# Designing a minibinder against a bacterial DUF366 domain-containing protein

Target sequence: MKSKFIEEEIRYTGKELSPHWIYKNFNLIGDSIIGFTGECEVKLDNMVDISDVLSNSPIYSKKMLHFIVEHFNISLIEGILRQRLLVNIARDVILDNLPKSTVISRQGDDLFYNKSKLSVSIATKSITSVLIHLGINIDAIGAPVEACGLKSDFNLENIEEIANNIIKNYCRENEEIMKASCKVRGVI

Starting binder, 67 residues: MTESERIGEYLVALAEQSVERNGNPDFVADLAEELHQLIKEEPSPELDAQYAKVKALRRELRERKAQ

Co-folded model of the target and the binder:
């Protein structure tokens, strides 16, 4: 699985969650994950989550840590499982950077600190791939919902280090999953 | 080379990797379908050649798995 962290800020609007966007912009071939930081503003016409559209809940964050993942030759259900894996890996890496008493909970594909939302995520499918977005708030000021952020609420400054650790751990886990699939025999 | 033709080259590379790894013919069919959609949006002789190549790779992979 290939990866890159992009040092330049990129504004996320939801249009970036599209097939081949990683290849077109960063020339990574096959299963890939990229990380970047930037504003997040997803208007209703760019949303893929039916419950968000029905609740009229646009997504905004002044600054977010973004991950975009493209996996080829998997089902949407498998992609949703990998989305939840990415969310759990992100939670573990964030907690490693915080006091031991800190509690960040996961509810599905969402991360919370108390009632404040720390993240957004979606998985969707194209013809050839599953696409995953995970956004983790850096600065949650101006969000339309009760939200918290890595810098604004936890005083974390090492965002690129956190991002690279999430990427590294996700890539390792996916490689180990592939190895594990090669070591087993089907049962009758 | 157009953006569509660049994407087509990438789809061919994925098909070649799938055949090399004795992978899933249905995935190679999905790659061909995506090439077909590129052709519908922006026809070119290069996209036609890429599409024909992916179809041939799918046929090769199916023949291997039938043995």
């Amino acid at each position: 699985m290939k990866s890159k962290f992009i040092e330049e800020e990129i504004r996320y609007t939801g249009k970036e969650l599209s097939p081949h966007w990683i290849y077109k912009n960063f020339n990574l071939i096959g299963d890939s994950i990229i990380g970047f930081t930037g504003e997040c503003e997803v208007k209703l016409d760019n949303m893929v989550d039916i419950s968000d559209v029905l609740s009229n809940s646009p997504i905004y964050s002044k600054k977010m840590l973004h991950f975009i993942v493209e996996h080829f030759n998997i089902s949407l259900i498998e992609g949703i499982l990998r989305q939840r894996l990415l969310v759990n890996i992100a939670r573990d890496v964030i907690l490693d950077n915080l006091p031991k008493s800190t509690v960040i909970s996961r509810q599905g594909d969402d991360l919370f600190y108390n009632k404040s939302k720390l993240s957004v995520s979606i998985a969707t499918k194209s013809i050839t791939s599953v696409l995953i977005h995970l956004g983790i708030n850096i600065d949650a000021i101006g969000a339309p919902v009760e939200a918290c952020g890595l810098k604004s609420d936890f005083n974390l400054e090492n965002i690129e280090e956190i991002a690279n650790n999430i990427i590294k751990n996700y890539c390792r886990e996916n490689e180990e999953i592939m190895k594990a699939s090669c070591k087993v025999r089907g049962v009758i | 080379m157009t953006e569509s033709e660049r994407i087509g080259e990438y789809l061919v590379a994925l098909a070649e990797q799938s055949v090399e790894r004795n992978g899933n013919p249905d995935f190679v069919a999905d790659l061909a379908e995506e090439l077909h959609q590129l052709i519908k949006e922006e026809p070119s002789p290069e996209l036609d050649a890429q599409y024909a190549k992916v179809k041939a790779l799918r046929r090769e992979l199916r023949e291997r798995k039938a043995q």

The site on the target is mostly loop: Pro19, His20, Asn27, Leu28, Ile29, Gly30, Asn73, Ile127 and Thr128. Tyr23 and Lys24 add a helical edge, and Phe72 comes from a strand.

All structures and effects on binding are computed, not measured, and reflect how a structure prediction model judges the interface. Each round makes a replacement in the parent sequence, the best binder so far. The starting binder cannot be placed reliably on the target, so its contacts are unknown.

## Round 1: arginine 6 to threonine

Binder Arg6, in helix 1, has no known target partner. Its replacement by threonine is disfavored by the calculation, and the parent stays. The variant's placement is also uncertain, so contacts offer no explanation, though threonine is shorter, uncharged and less suited to a helix.

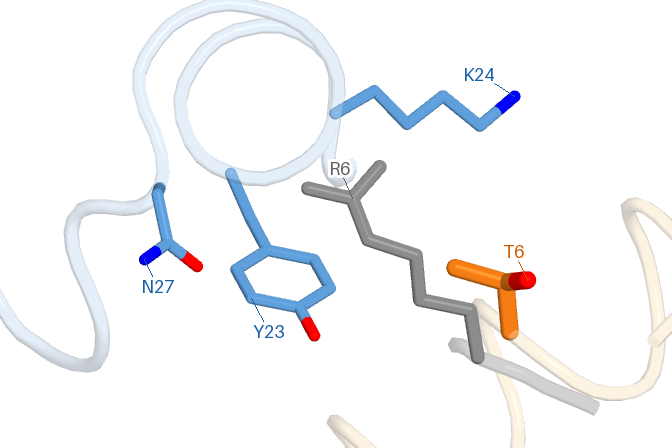
Arginine 6 to threonine near target Tyr23, Lys24 and Asn27, with the old side chain gray, the new one orange and target residues blue. Dashes in these pictures mark polar contacts in a single prediction; only those that persist from model to model count as bonds in the text.

## Round 2: glutamate 33 to proline

Binder Glu33 lies in helix 2, with no contacts established. The calculation disfavors proline here, and it is dropped. The complex remains unresolved. Proline lacks the backbone NH needed for helical hydrogen bonding, so it may distort the helix.

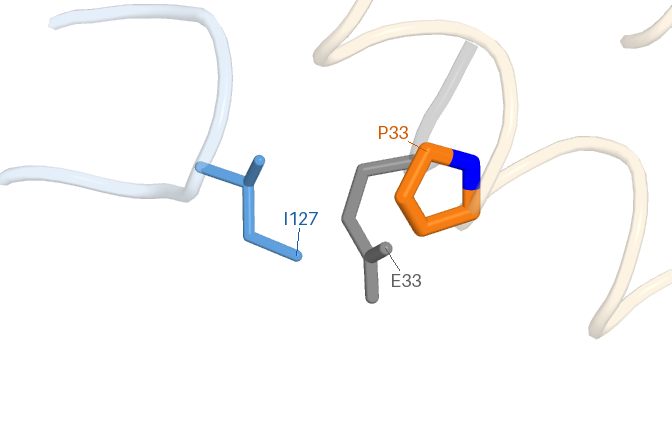
Glutamate 33 to proline, shown with target Ile127.

## Round 3: glutamate 34 to proline

The next residue of helix 2, Glu34, likewise has no assignable partner. This proline is also disfavored and discarded. No dependable pose emerges, but losing the carboxylate or straining the helix could be responsible.

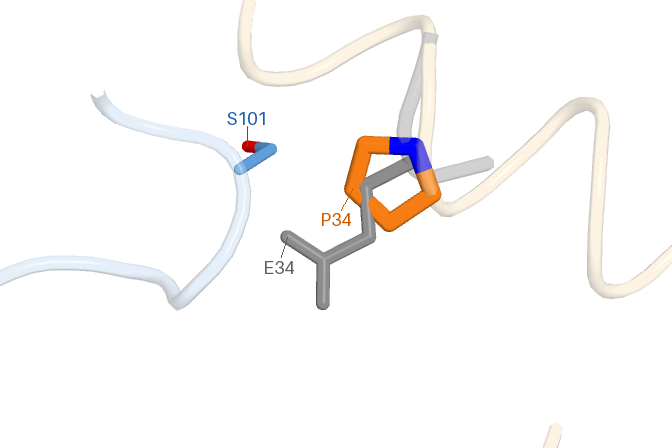
Glutamate 34 to proline with target Ser101, the old binder overlaid on the new pose.

## Round 4: aspartate 30 to glutamine

What binder Asp30, in helix 2, touches is unknown. Glutamine is disfavored relative to the parent, which is retained. The replacement lengthens the side chain and removes a negative charge, but the pose is too uncertain to show whether either matters.

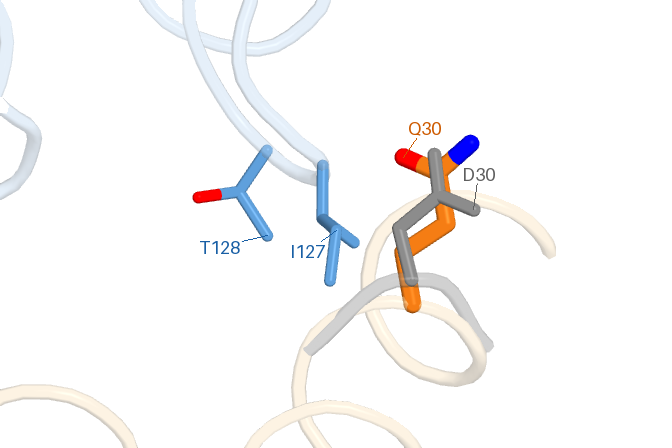
Aspartate 30 to glutamine beside target Ile127 and Thr128.

## Round 5: asparagine 24 to tryptophan

Binder Asn24 sits in the loop between helices 1 and 2, without defined contacts. The calculation disfavors tryptophan, so asparagine stays. The binder still finds no settled position. Asparagine often supports turns and helix starts, a role that a bulky indole may fill poorly.

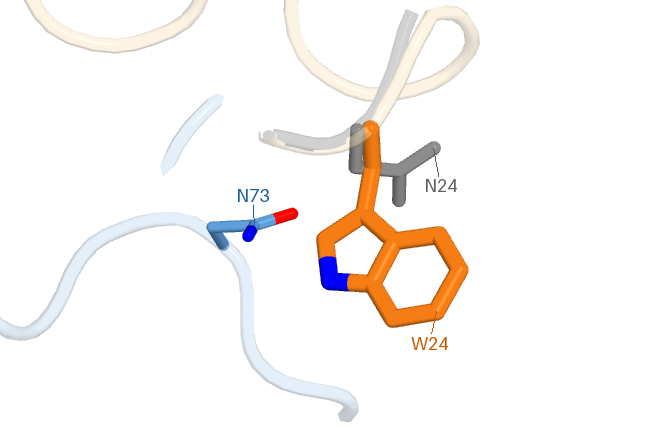
Asparagine 24 to tryptophan, with target Asn73.

## Round 6: phenylalanine 27 to valine

Binder Phe27, early in helix 2, cannot yet be paired with any target residue. Valine is disfavored by the calculation and set aside. Without a trustworthy pose, the smaller hydrophobic surface is only a possible cause.

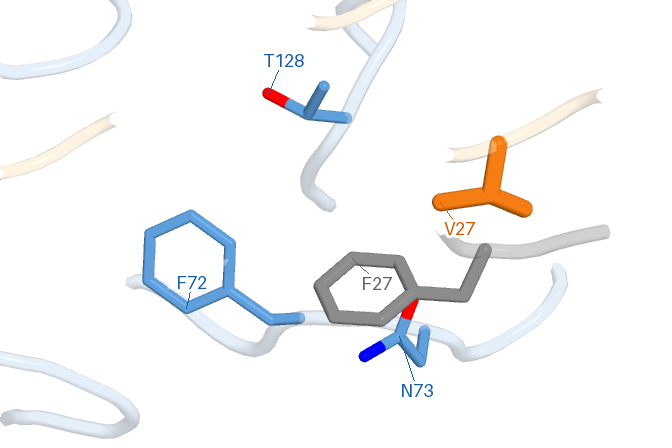
Phenylalanine 27 to valine near target Phe72, Asn73 and Thr128.

## Round 7: aspartate 30 to methionine

Binder Asp30 of helix 2, its partners still unknown, now becomes a flexible hydrophobic residue. This replacement is disfavored and is not kept. Docking remains uncertain. Both glutamine and methionine are longer and neutral, which hints that a short or acidic side chain suits the position.

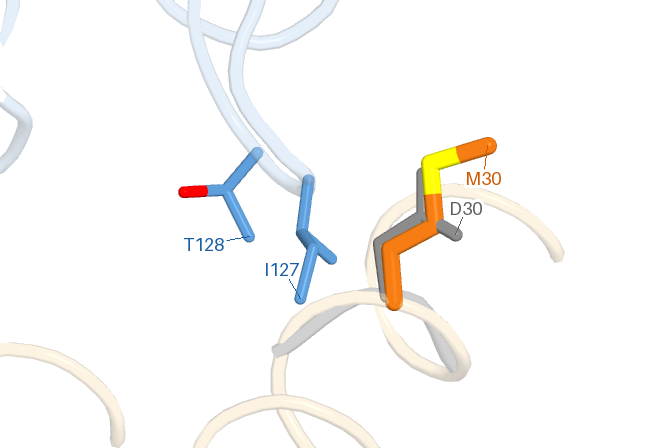
Aspartate 30 to methionine beside target Ile127 and Thr128.

## Round 8: glutamine 37 to asparagine

Binder Gln37, farther along helix 2, has no established contact. The calculation is essentially indifferent to asparagine, and the parent is unchanged. Asn37 grazes target Ile127, apparently too lightly for the shorter amide to matter.

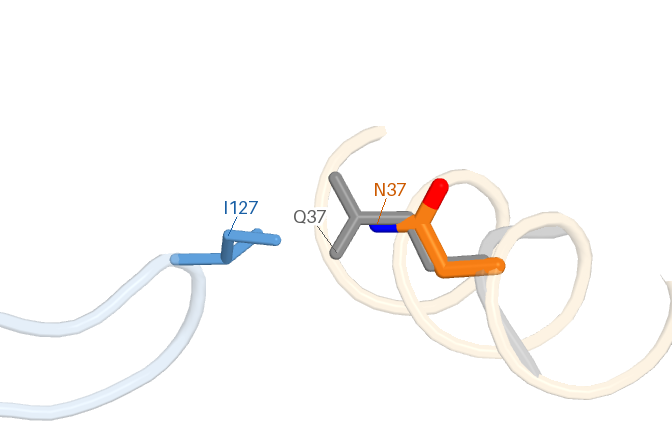
Glutamine 37 to asparagine, with target Ile127.

## Round 9: alanine 13 to valine

Binder Ala13 is a small residue in helix 1, with no known partner. Valine is strongly favored by the calculation and enters the parent sequence. The binder now has a defined pose, in which Val13 brushes target Ile29. A branched hydrocarbon suits that nonpolar neighbor and may help seat the helix, although so light a contact does not fully explain so large a gain.

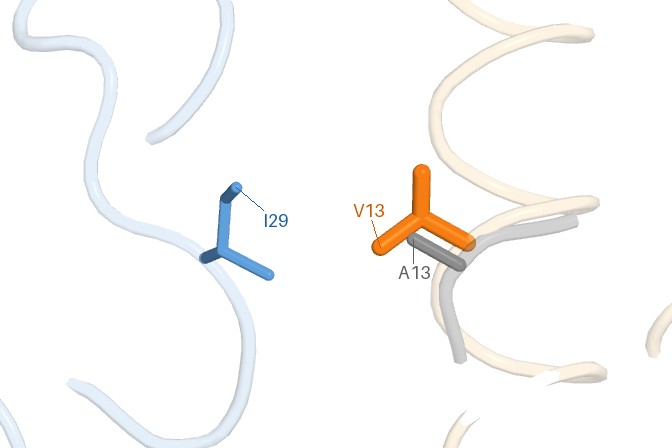
Alanine 13 to valine next to target Ile29.

## Round 10: glutamate 34 to glutamine

In the new parent, Glu34 of helix 2 hydrogen-bonds to target His20 and Thr128 and packs against both, as well as Ile127. The calculation disfavors glutamine, so glutamate remains.

Gln34 keeps the packing but loses the hydrogen bonds. Binder Asp30 gains contact with target Ile127, while binder Tyr10 loses its packing on His20 and its bond to the Gly30 backbone. Since the side chains are similar in shape, the carboxylate, a stronger acceptor than the amide, is probably what matters.

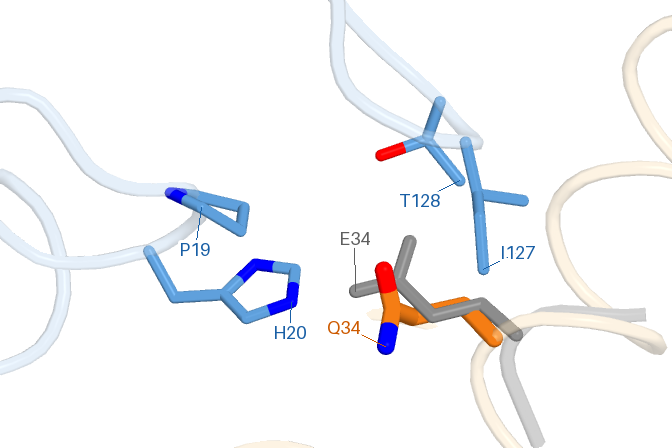
Glutamate 34 to glutamine among target Pro19, His20, Ile127 and Thr128.

## Round 11: histidine 36 to lysine

Binder His36, in helix 2, makes no persistent contact with the target. Lysine is favored by the calculation and joins Val13 in the parent. It has no lasting target partner either, so contacts do not explain the gain. Lysine's greater helix propensity may help indirectly.

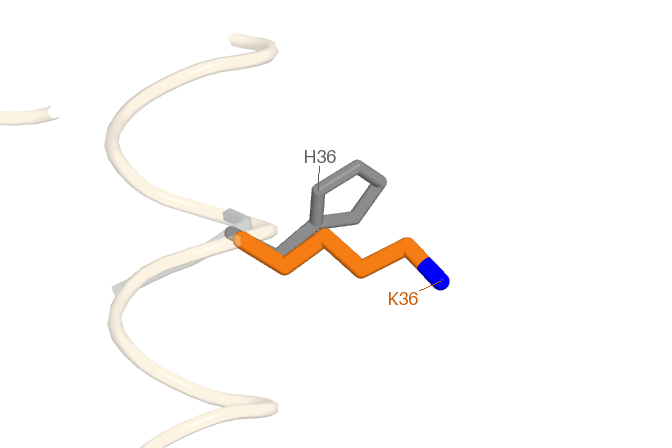
Histidine 36 to lysine, with no target residue near enough to draw.

## Round 12: leucine 11 to tyrosine

Binder Leu11, in helix 1, only skims target His20. Tyrosine is strongly disfavored, and leucine stays. The variant can no longer be placed reliably. The larger, rigid ring may crowd the area around His20 or disturb packing between the binder's helices.

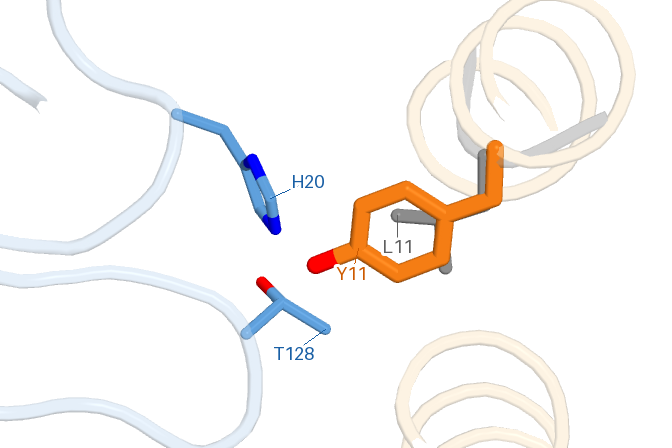
Leucine 11 to tyrosine near target His20 and Thr128, the variant overlaid on the earlier pose.

## Round 13: isoleucine 7 to lysine

Binder Ile7, in helix 1, rests against target His20 and Lys24. The calculation disfavors lysine, which is not carried forward. The binder adopts a different pose, where Lys7 has no stable target contact. The replacement likely sacrifices hydrophobic packing and would put a positive charge near target Lys24.

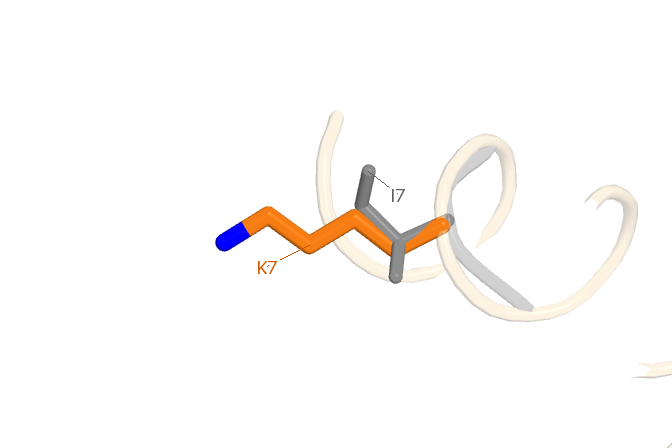
Isoleucine 7 to lysine, the old binder overlaid on the new pose, with no target residue close enough to show.

## Round 14: tyrosine 10 to histidine

Binder Tyr10, in helix 1, packs against target His20, Tyr23, Ile29 and Phe72 and hydrogen-bonds to the Gly30 backbone. Histidine is favored by the calculation and becomes part of the parent.

His10 preserves the Gly30 bond and the packing on Tyr23, Ile29 and Phe72, and it now meets His20 through a hydrogen bond. Binder Leu11 settles against His20, while binder Asn24 loses a bond to target Asn73. The smaller ring, with a nitrogen on either side, probably satisfies the pocket's polar groups while letting the helix sit closer.

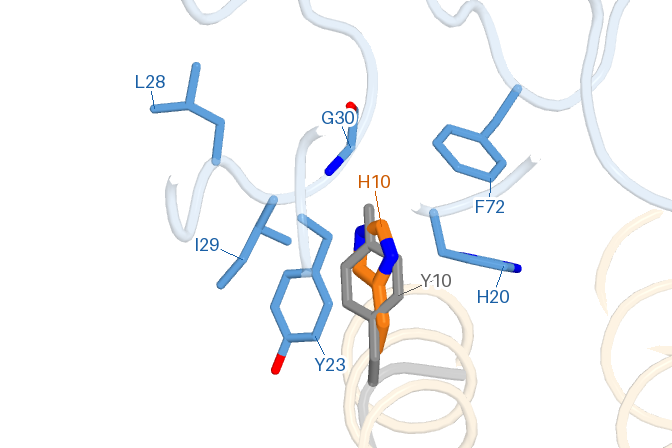
Tyrosine 10 to histidine among target His20, Tyr23, Leu28, Ile29, Gly30 and Phe72.

## Round 15: glutamate 34 to leucine

Binder Glu34 of helix 2 still bonds to target His20 and Thr128 and lies against them and Ile127. Leucine is strongly disfavored by the calculation and is discarded. The pose becomes unreliable. Leucine's side chain cannot hydrogen-bond, and, as with proline and glutamine, the missing carboxylate is a likely cause.

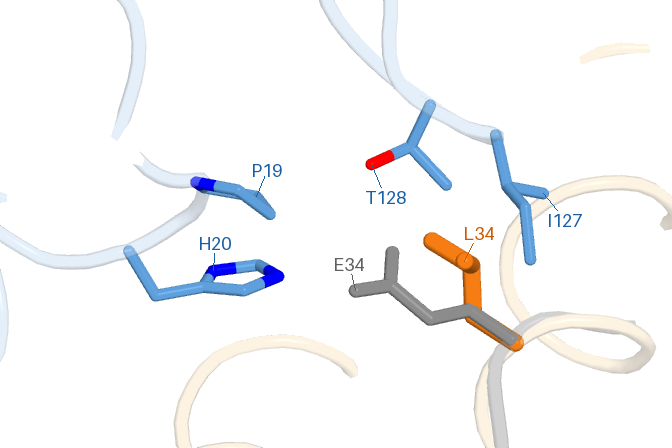
Glutamate 34 to leucine with target Pro19, His20, Ile127 and Thr128, the variant overlaid on the earlier pose.

## Round 16: phenylalanine 27 to tyrosine

Binder Phe27, in helix 2, now packs against target Phe72 and Asn73. The calculation disfavors tyrosine, so phenylalanine is kept.

Tyr27 retains those contacts and adds packing on target Thr128 and a hydrogen bond to its backbone, but binder Glu33 loses contact with Ile127. Accommodating the hydroxyl may shift helix 2 at a cost the new bond does not repay. Together with the valine result, this suggests a preference for a plain aromatic ring.

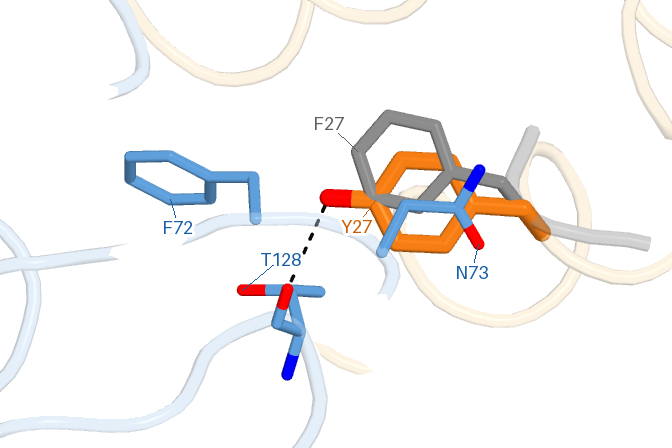
Phenylalanine 27 to tyrosine near target Phe72, Asn73 and Thr128.

## The resulting design

The best design carries alanine 13 to valine, histidine 36 to lysine and tyrosine 10 to histidine. The calculation strongly favors it over the start and models its interface with confidence.

Its sequence is: MTESERIGEHLVVLAEQSVERNGNPDFVADLAEELKQLIKEEPSPELDAQYAKVKALRRELRERKAQ

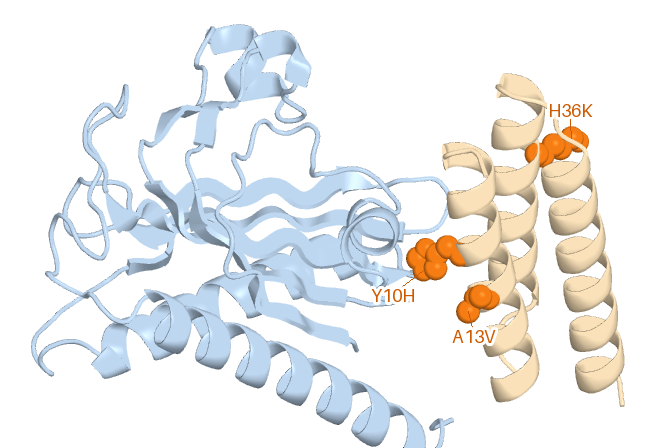
The whole final complex, with the target pale blue, the binder pale orange and side chains that differ from the start as orange spheres.

## What this target wants from a binder

The predictions favor a binder that engages target His20 from two helices. Histidine at binder position 10 bonds to His20 and the Gly30 backbone while packing against Tyr23, Ile29 and Phe72. Glutamate at position 34 links His20 with Thr128.

Around these polar anchors, the predictions favor well-fitted hydrophobic side chains on the binder: Ile7 against target His20 and Lys24, Leu11 against His20, Val13 against Ile29, and Phe27 against Phe72 and Asn73. Lys36 is preferred to histidine despite having no steady target contact.

At the rim, binder Glu3 forms a salt bridge with target Lys24, Arg6 lies on Tyr23 and bonds to Asn27, and Leu14, Leu31 and Glu33 touch Phe72, Thr128 and Ile127, respectively. Of these, only Arg6 and Glu33 are tested, and only before a pose is defined.

The predictions argue against removing the carboxylate at binder position 34, placing a bulky ring at 11 or a positive charge at 7, and shrinking or hydroxylating Phe27. With less structural support, they also disfavor proline within helix 2, threonine at 6, tryptophan at 24 and longer neutral side chains at 30.